# Design review of a minibinder against NrdR

The target is the transcriptional repressor NrdR from Pseudomonadota, possibly a single domain of it.

Target sequence: MKCPFCSHLETQVIETRVFEDAASIRRRRQCAACSKRFTTYERSDVSFPAVVKKDGRRVEYGHDKLLASFKLALRKRPVSTGRIDSAIERIEEKLLNLGLREVPSSRIGELVMRELKKLDKVAYIRFASVYRSFEGIDDFRALVDEVRK

Starting binder sequence: EKLEIEKEGNYYVIRFPLDKDTLIFKFEDEEGAKELKEFLEKHKDEYKEILDGNPEAIELFLDYVKLYFLWLGYPLIAKVEKRQ

In silico complex, binder last:
Amino acid sequence: MKCPFCSHLETQVIETRVFEDAASIRRRRQCAACSKRFTTYERSDVSFPAVVKKDGRRVEYGHDKLLASFKLALRKRPVSTGRIDSAIERIEEKLLNLGLREVPSSRIGELVMRELKKLDKVAYIRFASVYRSFEGIDDFRALVDEVRK
Amino acid sequence: EKLEIEKEGNYYVIRFPLDKDTLIFKFEDEEGAKELKEFLEKHKDEYKEILDGNPEAIELFLDYVKLYFLWLGYPLIAKVEKRQ
């Protein structure tokens, strides 16, 4: 690795520390030419697949969209933020393990439905009415009736 | 009657009038606003029938539309204002 002080190409690792989460590594380096010390950080460079919408549009995967989906489906439901975060982590792990450049949005929708089914039946019904087919009036009437119970 | 899309600053705005309230939907993306216009007009009278005088149904409708359009790729801001 190039020295940031003198541009010499050879620097030596003199200390390595793995952080508690095991997600990143801190290295202390020393330049072979000027003897100055500096710190580098190392983490995996992974990318989520792009999401292909029903109309063929290609968009980036968004953690915030997934979180918003859970929050809207679980509004006023007794489900902790920790359980939501864990569900999202499981989905993201599955997406990364596919090893694909692209996934259809329907695949992500299926993962969300599986997690919501574990978390809350009402939230599962809310999301499924949007995800599977939006016929509008009948699905919305059923949702209103379900909530009034 | 047909709903109108009005540009207000950076937003494309649709106002859906009920008897006592007006539902307001704001999109940054005009295509999202066009999709909602068609969605609302398809069953306009049925939505009004369910929503008029029912604050819980209105709240659910706003959440339902937000979730649907989020998955279409057109996030929106939704709110309700009382008519005078």
């Amino acid at each position: 690795m190039k020295c940031p002080f003198c541009s010499h190409l050879e620097t030596q690792v003199i200390e390595t520390r793995v952080f508690e989460d095991a997600a990143s590594i801190r290295r202390r380096r020393q330049c072979a030419a000027c003897s100055k010390r500096f710190t580098t950080y190392e983490r995996s460079d992974v990318s989520f697949p792009a999401v292909v919408k029903k109309d063929g549009r290609r968009v980036e995967y968004g953690h915030d969209k997934l979180l918003a989906s859970f929050k809207l489906a679980l509004r006023k439901r007794p489900v902790s933020t920790g359980r939501i975060d864990s569900a999202i982590e499981r989905i993201e792990e599955k997406l990364l393990n596919l090893g694909l450049r692209e996934v259809p949005s329907s695949r992500i929708g299926e993962l969300v439905m599986r997690e919501l089914k574990k978390l809350d039946k009402v939230a599962y019904i809310r999301f499924a009415s949007v995800y599977r087919s939006f016929e509008g009036i009948d699905d919305f009437r059923a949702l209103v009736d379900e909530v009034r119970k | 009657e047909k709903l109108e899309i009005e540009k207000e600053g950076n937003y494309y705005v649709i106002r859906f009038p009920l008897d006592k309230d007006t539902l307001i939907f704001k999109f940054e993306d005009e295509e999202g606003a066009k999709e909602l216009k068609e969605f609302l007009e398809k069953h306009k009278d049925e939505y009004k029938e369910i929503l008029d005088g029912n604050p819980e149904a209105i709240e659910l409708f706003l959440d339902y539309v937000k979730l649907y359009f989020l998955w279409l790729g057109y996030p929106l801001i939704a709110k309700v204002e009382k008519r005078q």

All structures here are predicted, and every binding outcome is computed from them rather than measured.

## Helix 3 and the loop before it

The first mutant changes L to F at position 67, in binder helix 3, where the leucine lies against target S69, L72, F127 and V130. Per the model, this probably does not alter affinity. The ring leaves target S69 and reaches A73, M113 and Y131, while binder D29 gains salt bridges to target K53 and R57. However, binder W71 loses its backbone hydrogen bond to target K53 and its contact with F127. Gains and losses may cancel, and the starting design stays.

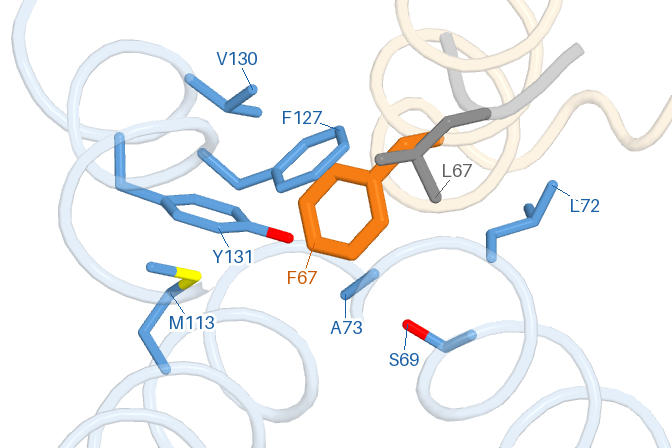
L to F at position 67, with the old side chain gray, the new one orange and nearby target residues, including L72, F127 and V130, blue. The close-ups each come from a single predicted structure, whose polar contacts are dashed; the text follows the consensus of the predictions, so the two can differ.

The next mutation is D to E at position 52, a loop residue with no stable contact with the target. The edited binder is expected to bind about as strongly, and the mutation is not kept. Glutamate finds no partner either, so the extra length probably goes unused.

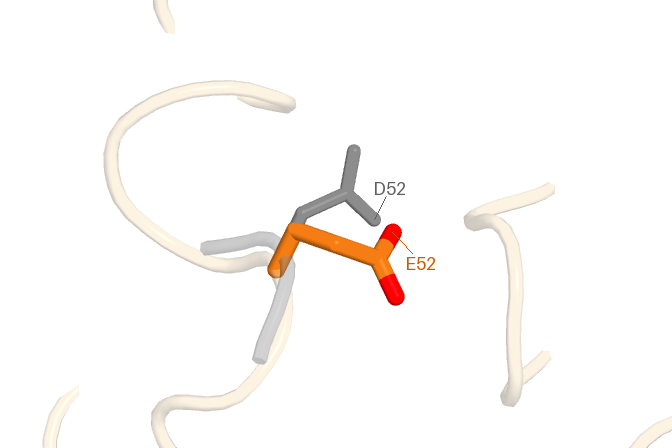
D to E at position 52, with no target residue near enough to draw.

A double mutant combines F to M at position 39, in helix 1, with Y to L at position 68, in helix 3. The phenylalanine grazes target G136, and the tyrosine rests on target V130. Predicted affinity stays about the same, and neither mutation is retained. Binder M39 makes no lasting contact, while L68 meets target V130 and F134. Neither aromatic ring appears essential in this background.

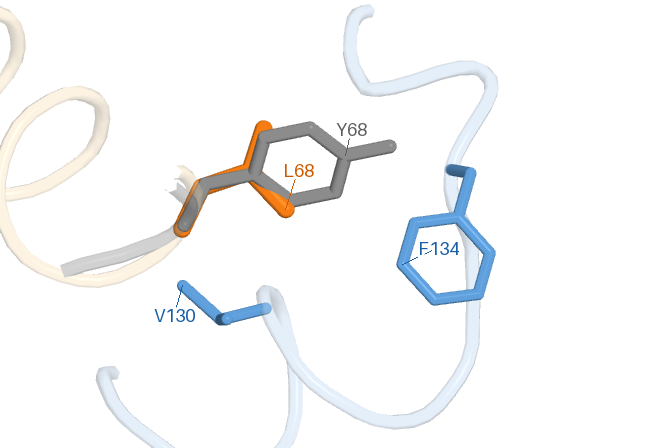
Y to L at position 68, beside target V130 and F134.

Another pairs N to K at position 54 with E to D at position 59. The loop asparagine brushes target R148, and the helix 3 glutamate forms salt bridges with target R75 and K76. If tested, this mutant is predicted to come out level with the starting design, which stays. Binder K54 still only skims target R148. The shorter D59 loses packing against target R75 but keeps both bridges, suggesting that charge matters more than length here.

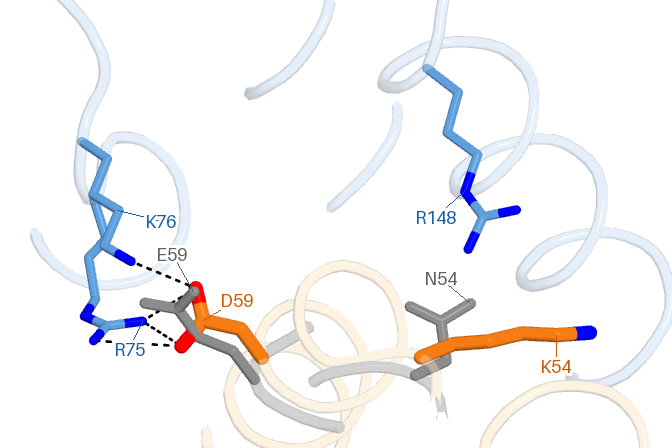
N to K at position 54 and E to D at position 59, with target R75, K76 and R148.

The same loop residue, just within reach of target R148, next changes alone: N to S at position 54. The model suggests that affinity is essentially unaltered, so asparagine remains. Serine adds a hydrogen bond to target R148, but a peripheral bond that competes with water may be worth little.

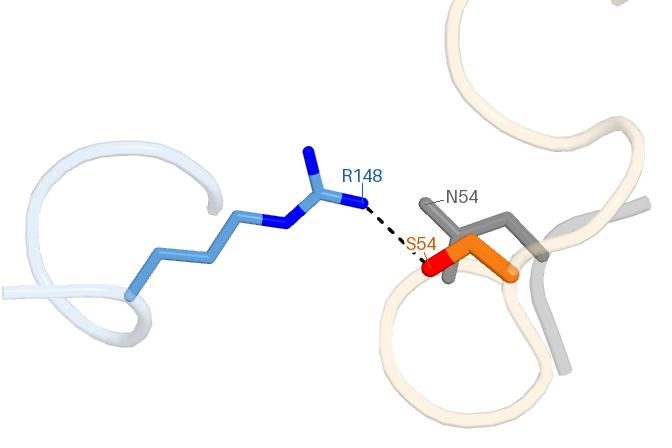
N to S at position 54, beside target R148.

## Around the target's basic residues

The next mutant carries E to A at position 49, in helix 2, and Y to F at position 74, in the loop after helix 3. The glutamate forms a salt bridge with target R141, and the tyrosine leans on target R57. This binder is expected to hold the target about as strongly and is not carried forward. The bridge disappears and F74 scarcely reaches target R57, while binder E59 adds packing against target K76. Both original contacts seem dispensable.

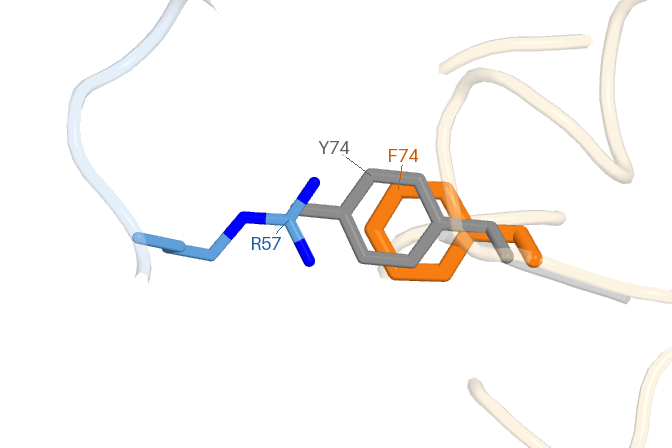
Y to F at position 74, beside target R57.

D to E at position 63 lengthens a helix 3 residue that sits against target R75 and forms a salt bridge with it. Predicted affinity goes down, so aspartate stays. The model cannot place this mutant reliably on the target, leaving no contacts to explain the loss. Since the charge is unchanged, side-chain length may be what matters.

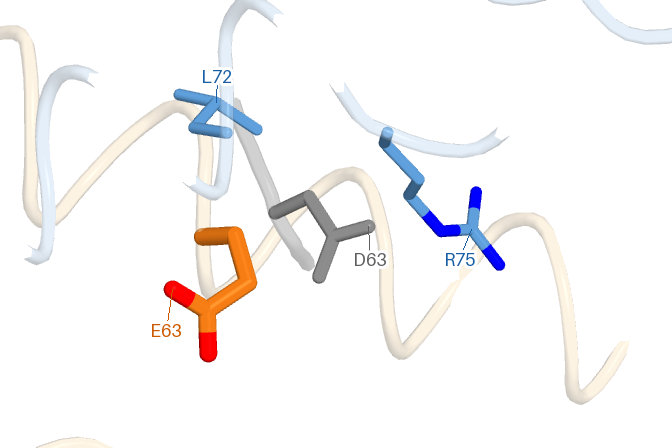
D to E at position 63, with target L72 and R75.

F to L at position 39 comes together with L to E at position 70. The phenylalanine lightly touches target G136, and the helix 3 leucine covers target K65 and A68. In a test, this pair is expected to fall behind the starting design, and it is dropped. No dependable binding arrangement emerges. Putting a charge into a nonpolar contact could be costly even near target K65, but the two mutations cannot be separated.

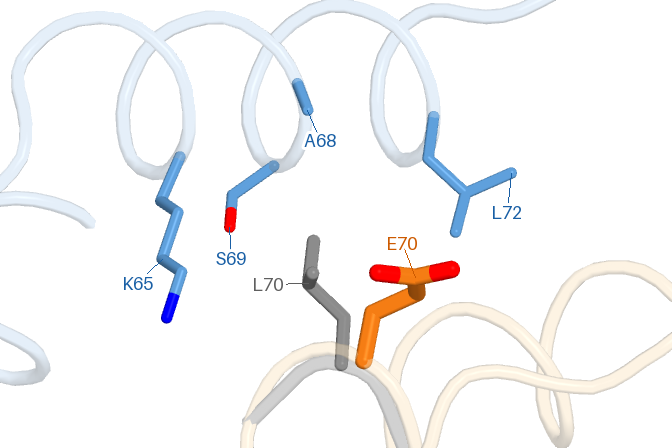
L to E at position 70, with target K65, A68, S69 and L72.

L to K at position 72 alters the end of helix 3, where the leucine makes a backbone hydrogen bond to target R57. Per the model, affinity probably does not change, and leucine is retained. Lysine keeps that bond, and binder Y47 gains contact with target F140. A backbone interaction plausibly depends little on the side chain.

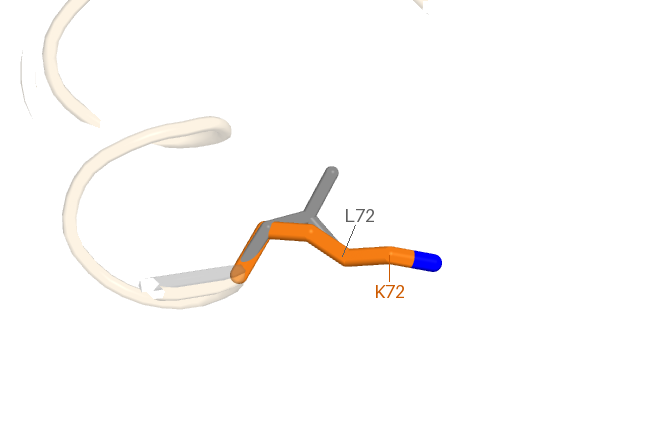
L to K at position 72, with no target residue close enough to show.

## The middle and end of helix 3

The next mutant changes Y to W at position 64 and Y to G at position 68. Binder Y64 lies against target S129, V130 and F140, and Y68 also rests on target V130. With these mutations, the binder is predicted to bind far more strongly, and it becomes the best design so far.

Binder W64 now spans target F134, D139, F140 and L143, while G68 hardly meets the target. Elsewhere, binder F39 reaches target E135, binder F69 meets target F134, and binder Y47 forms a hydrogen bond to the backbone of target I137. Removing the side chain at 68 may make room for the larger indole and let the target's F134 loop settle closer. Neither mutation is tried alone, so the credit belongs to the pair.

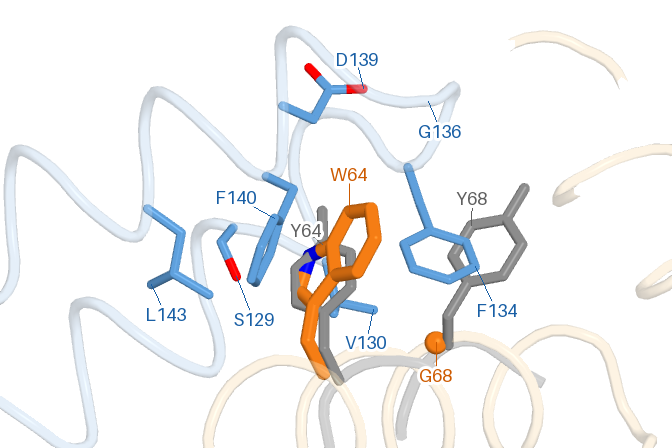
Y to W at position 64 and Y to G at position 68, among target residues including V130, F134, D139, F140 and L143.

On this new background comes L to Q at position 72. The leucine now touches target F134 as well as making its backbone bond to target R57. Predicted affinity holds about steady, and the mutation is not adopted. Glutamine preserves the bond and gives up the F134 contact, again suggesting that the side chain is secondary.

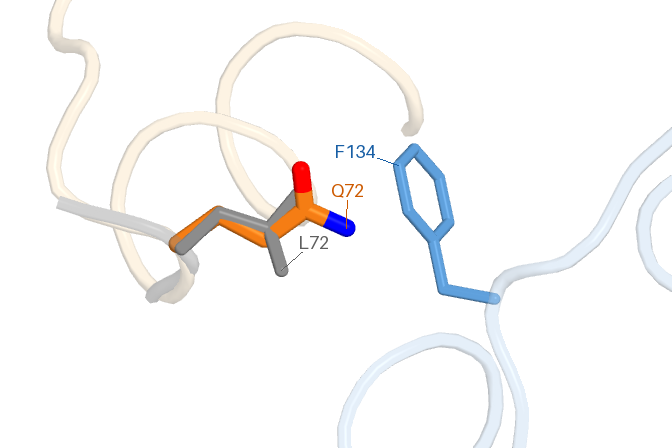
L to Q at position 72, beside target F134.

K to Y at position 66 replaces a lysine that lies along target L72. If tested, the mutant is predicted to trail the best design so far, so lysine stays. Tyrosine still touches target L72, and binder L60 and D63 add contacts, but binder L70 loses target A68. The ring may disturb its neighbor one helical turn away, though the contacts do not clearly explain the decline.

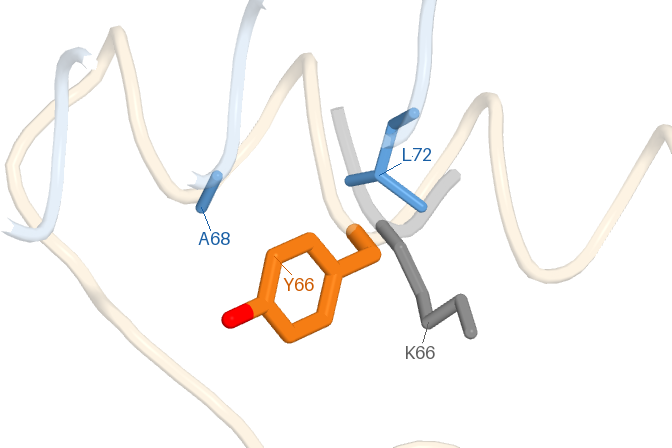
K to Y at position 66, with target A68 and L72.

L to A at position 70 shortens that neighbor, which in this design covers target K65, A68 and S69. According to the model, this probably lowers affinity, and it is set aside. Alanine only grazes target L72, and binder W71 loses its hydrogen bond to target S69, although binder W64 and L67 gain contacts. Leucine's nonpolar bulk likely fills this patch, which also fits the earlier result for the pair containing glutamate here.

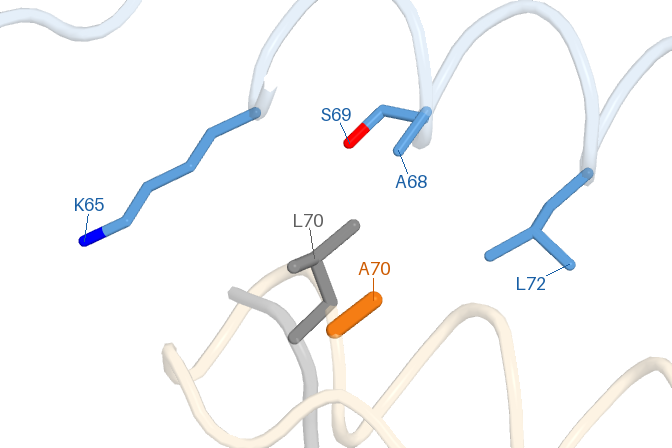
L to A at position 70, with target K65, A68, S69 and L72.

## The target's F134 loop and the helix that follows

Y to L at position 47 changes a helix 2 residue that both rests on target I137 and hydrogen bonds to its backbone. The resulting binder is expected to bind far less strongly, so tyrosine is kept. Leucine still touches target I137 but has no hydroxyl for the bond, and binder L72 loses target F134. New contacts, including a salt bridge from binder E46 to target R141, do not compensate. The tyrosine probably holds this stretch of the target in place.

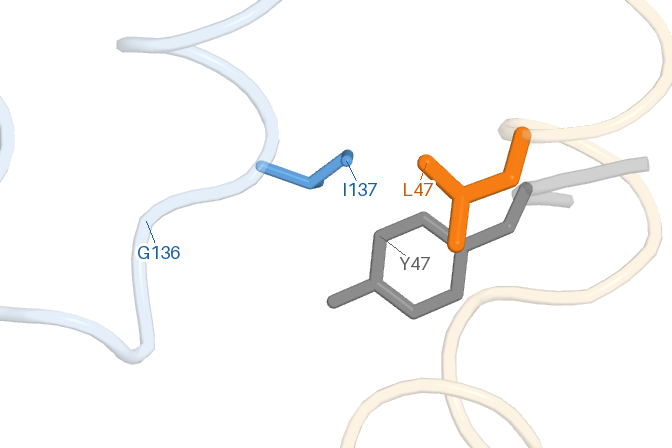
Y to L at position 47, with target G136 and I137.

F to Y at position 39 is paired with F to I at position 61, in helix 3. Binder F39 lies across target F134, E135 and G136, and F61 meets target F140. Predicted affinity drops sharply, and both mutations are discarded. Binder Y39 gains a hydrogen bond to the backbone of target F134 but leaves G136, while I61 still touches target F140. Poorer aromatic packing at 61 or a shifted fit against the loop could each be responsible.

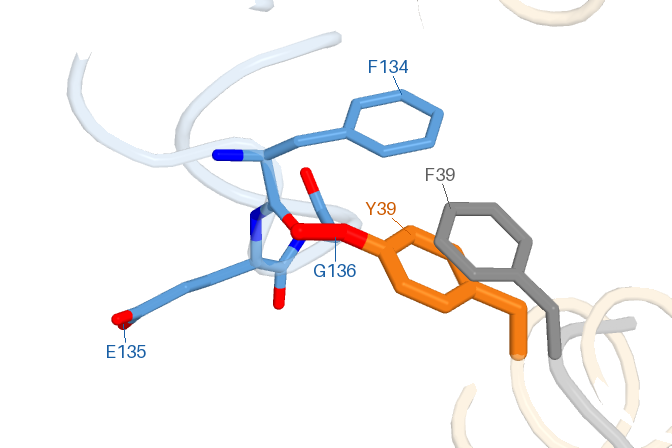
F to Y at position 39, with target F134, E135 and G136.

A to L at position 57 enlarges a residue early in helix 3 that only just reaches target F140. If tested, this mutant is predicted to come out ahead, and it becomes the best design so far. Leucine settles against target V144, although binder I50 loses contact with target I137 and R141. The longer side chain probably covers nonpolar surface that alanine leaves open.

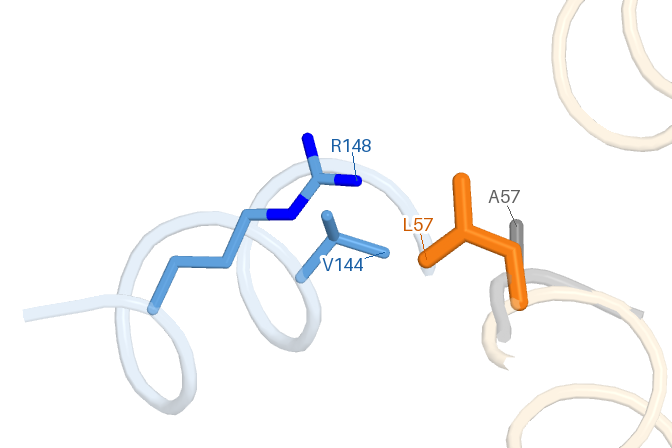
A to L at position 57, with target V144 and R148.

That design then receives L to Q at position 51, in helix 2, and F to Y at position 61. Both original residues press against target F140. Per the model, the pair probably lowers affinity greatly, and it is not kept. Binder Q51 has no stable contact, Y61 remains on target F140, and binder H43 loses target I137. Added polarity around a hydrophobic ring is a plausible cause, but either mutation could dominate.

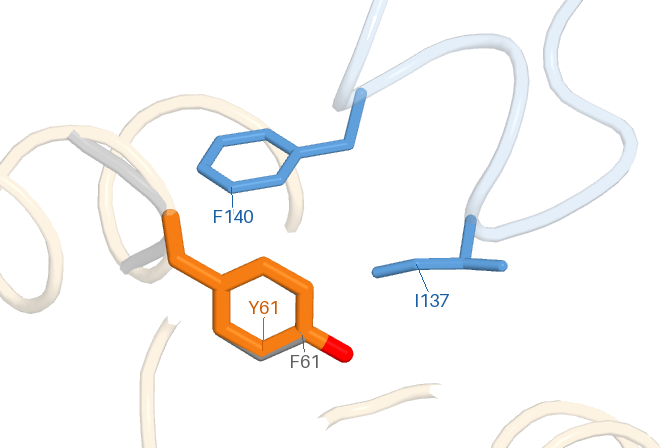
F to Y at position 61, with target I137 and F140.

## The interface as a whole

The best design overall carries A to L at position 57, Y to W at position 64 and Y to G at position 68. Its interface is modelled with confidence, and its predicted binding is far better than that of the start.

Final binder sequence: EKLEIEKEGNYYVIRFPLDKDTLIFKFEDEEGAKELKEFLEKHKDEYKEILDGNPELIELFLDWVKLGFLWLGYPLIAKVEKRQ

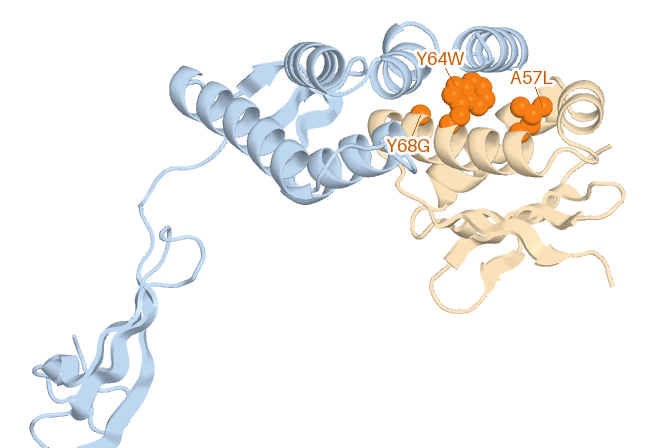
The final complex, with the target pale blue, the binder pale orange and side chains that differ from the start as orange spheres.

The predictions favor a binder that surrounds target F140 and its neighbors with hydrophobic side chains, here I50, L51, L60, F61 and W64, with L57 extending to target V144. Tryptophan at 64 is supported only together with glycine at 68. Binder position 47 favors a tyrosine that can bond to the backbone of target I137, while binder F39 and F69 cover the adjacent loop.

Farther along helix 3, binder L67 and W71 lie against target S69 and F127, and position 70 favors leucine's nonpolar bulk. Acidic residues suit target R75 and K76: either acid appears to serve at binder position 59, but aspartate is preferred at 63. Binder positions 49, 52, 54, 72 and 74 tolerate the mutations tried without a predicted gain.

The predictions argue against leucine at 47, glutamate at 63, tyrosine at 66 and alanine at 70. Evidence from double mutants alone also cautions against an acid at 70, a polar residue at 51 and replacing the phenylalanine at 61.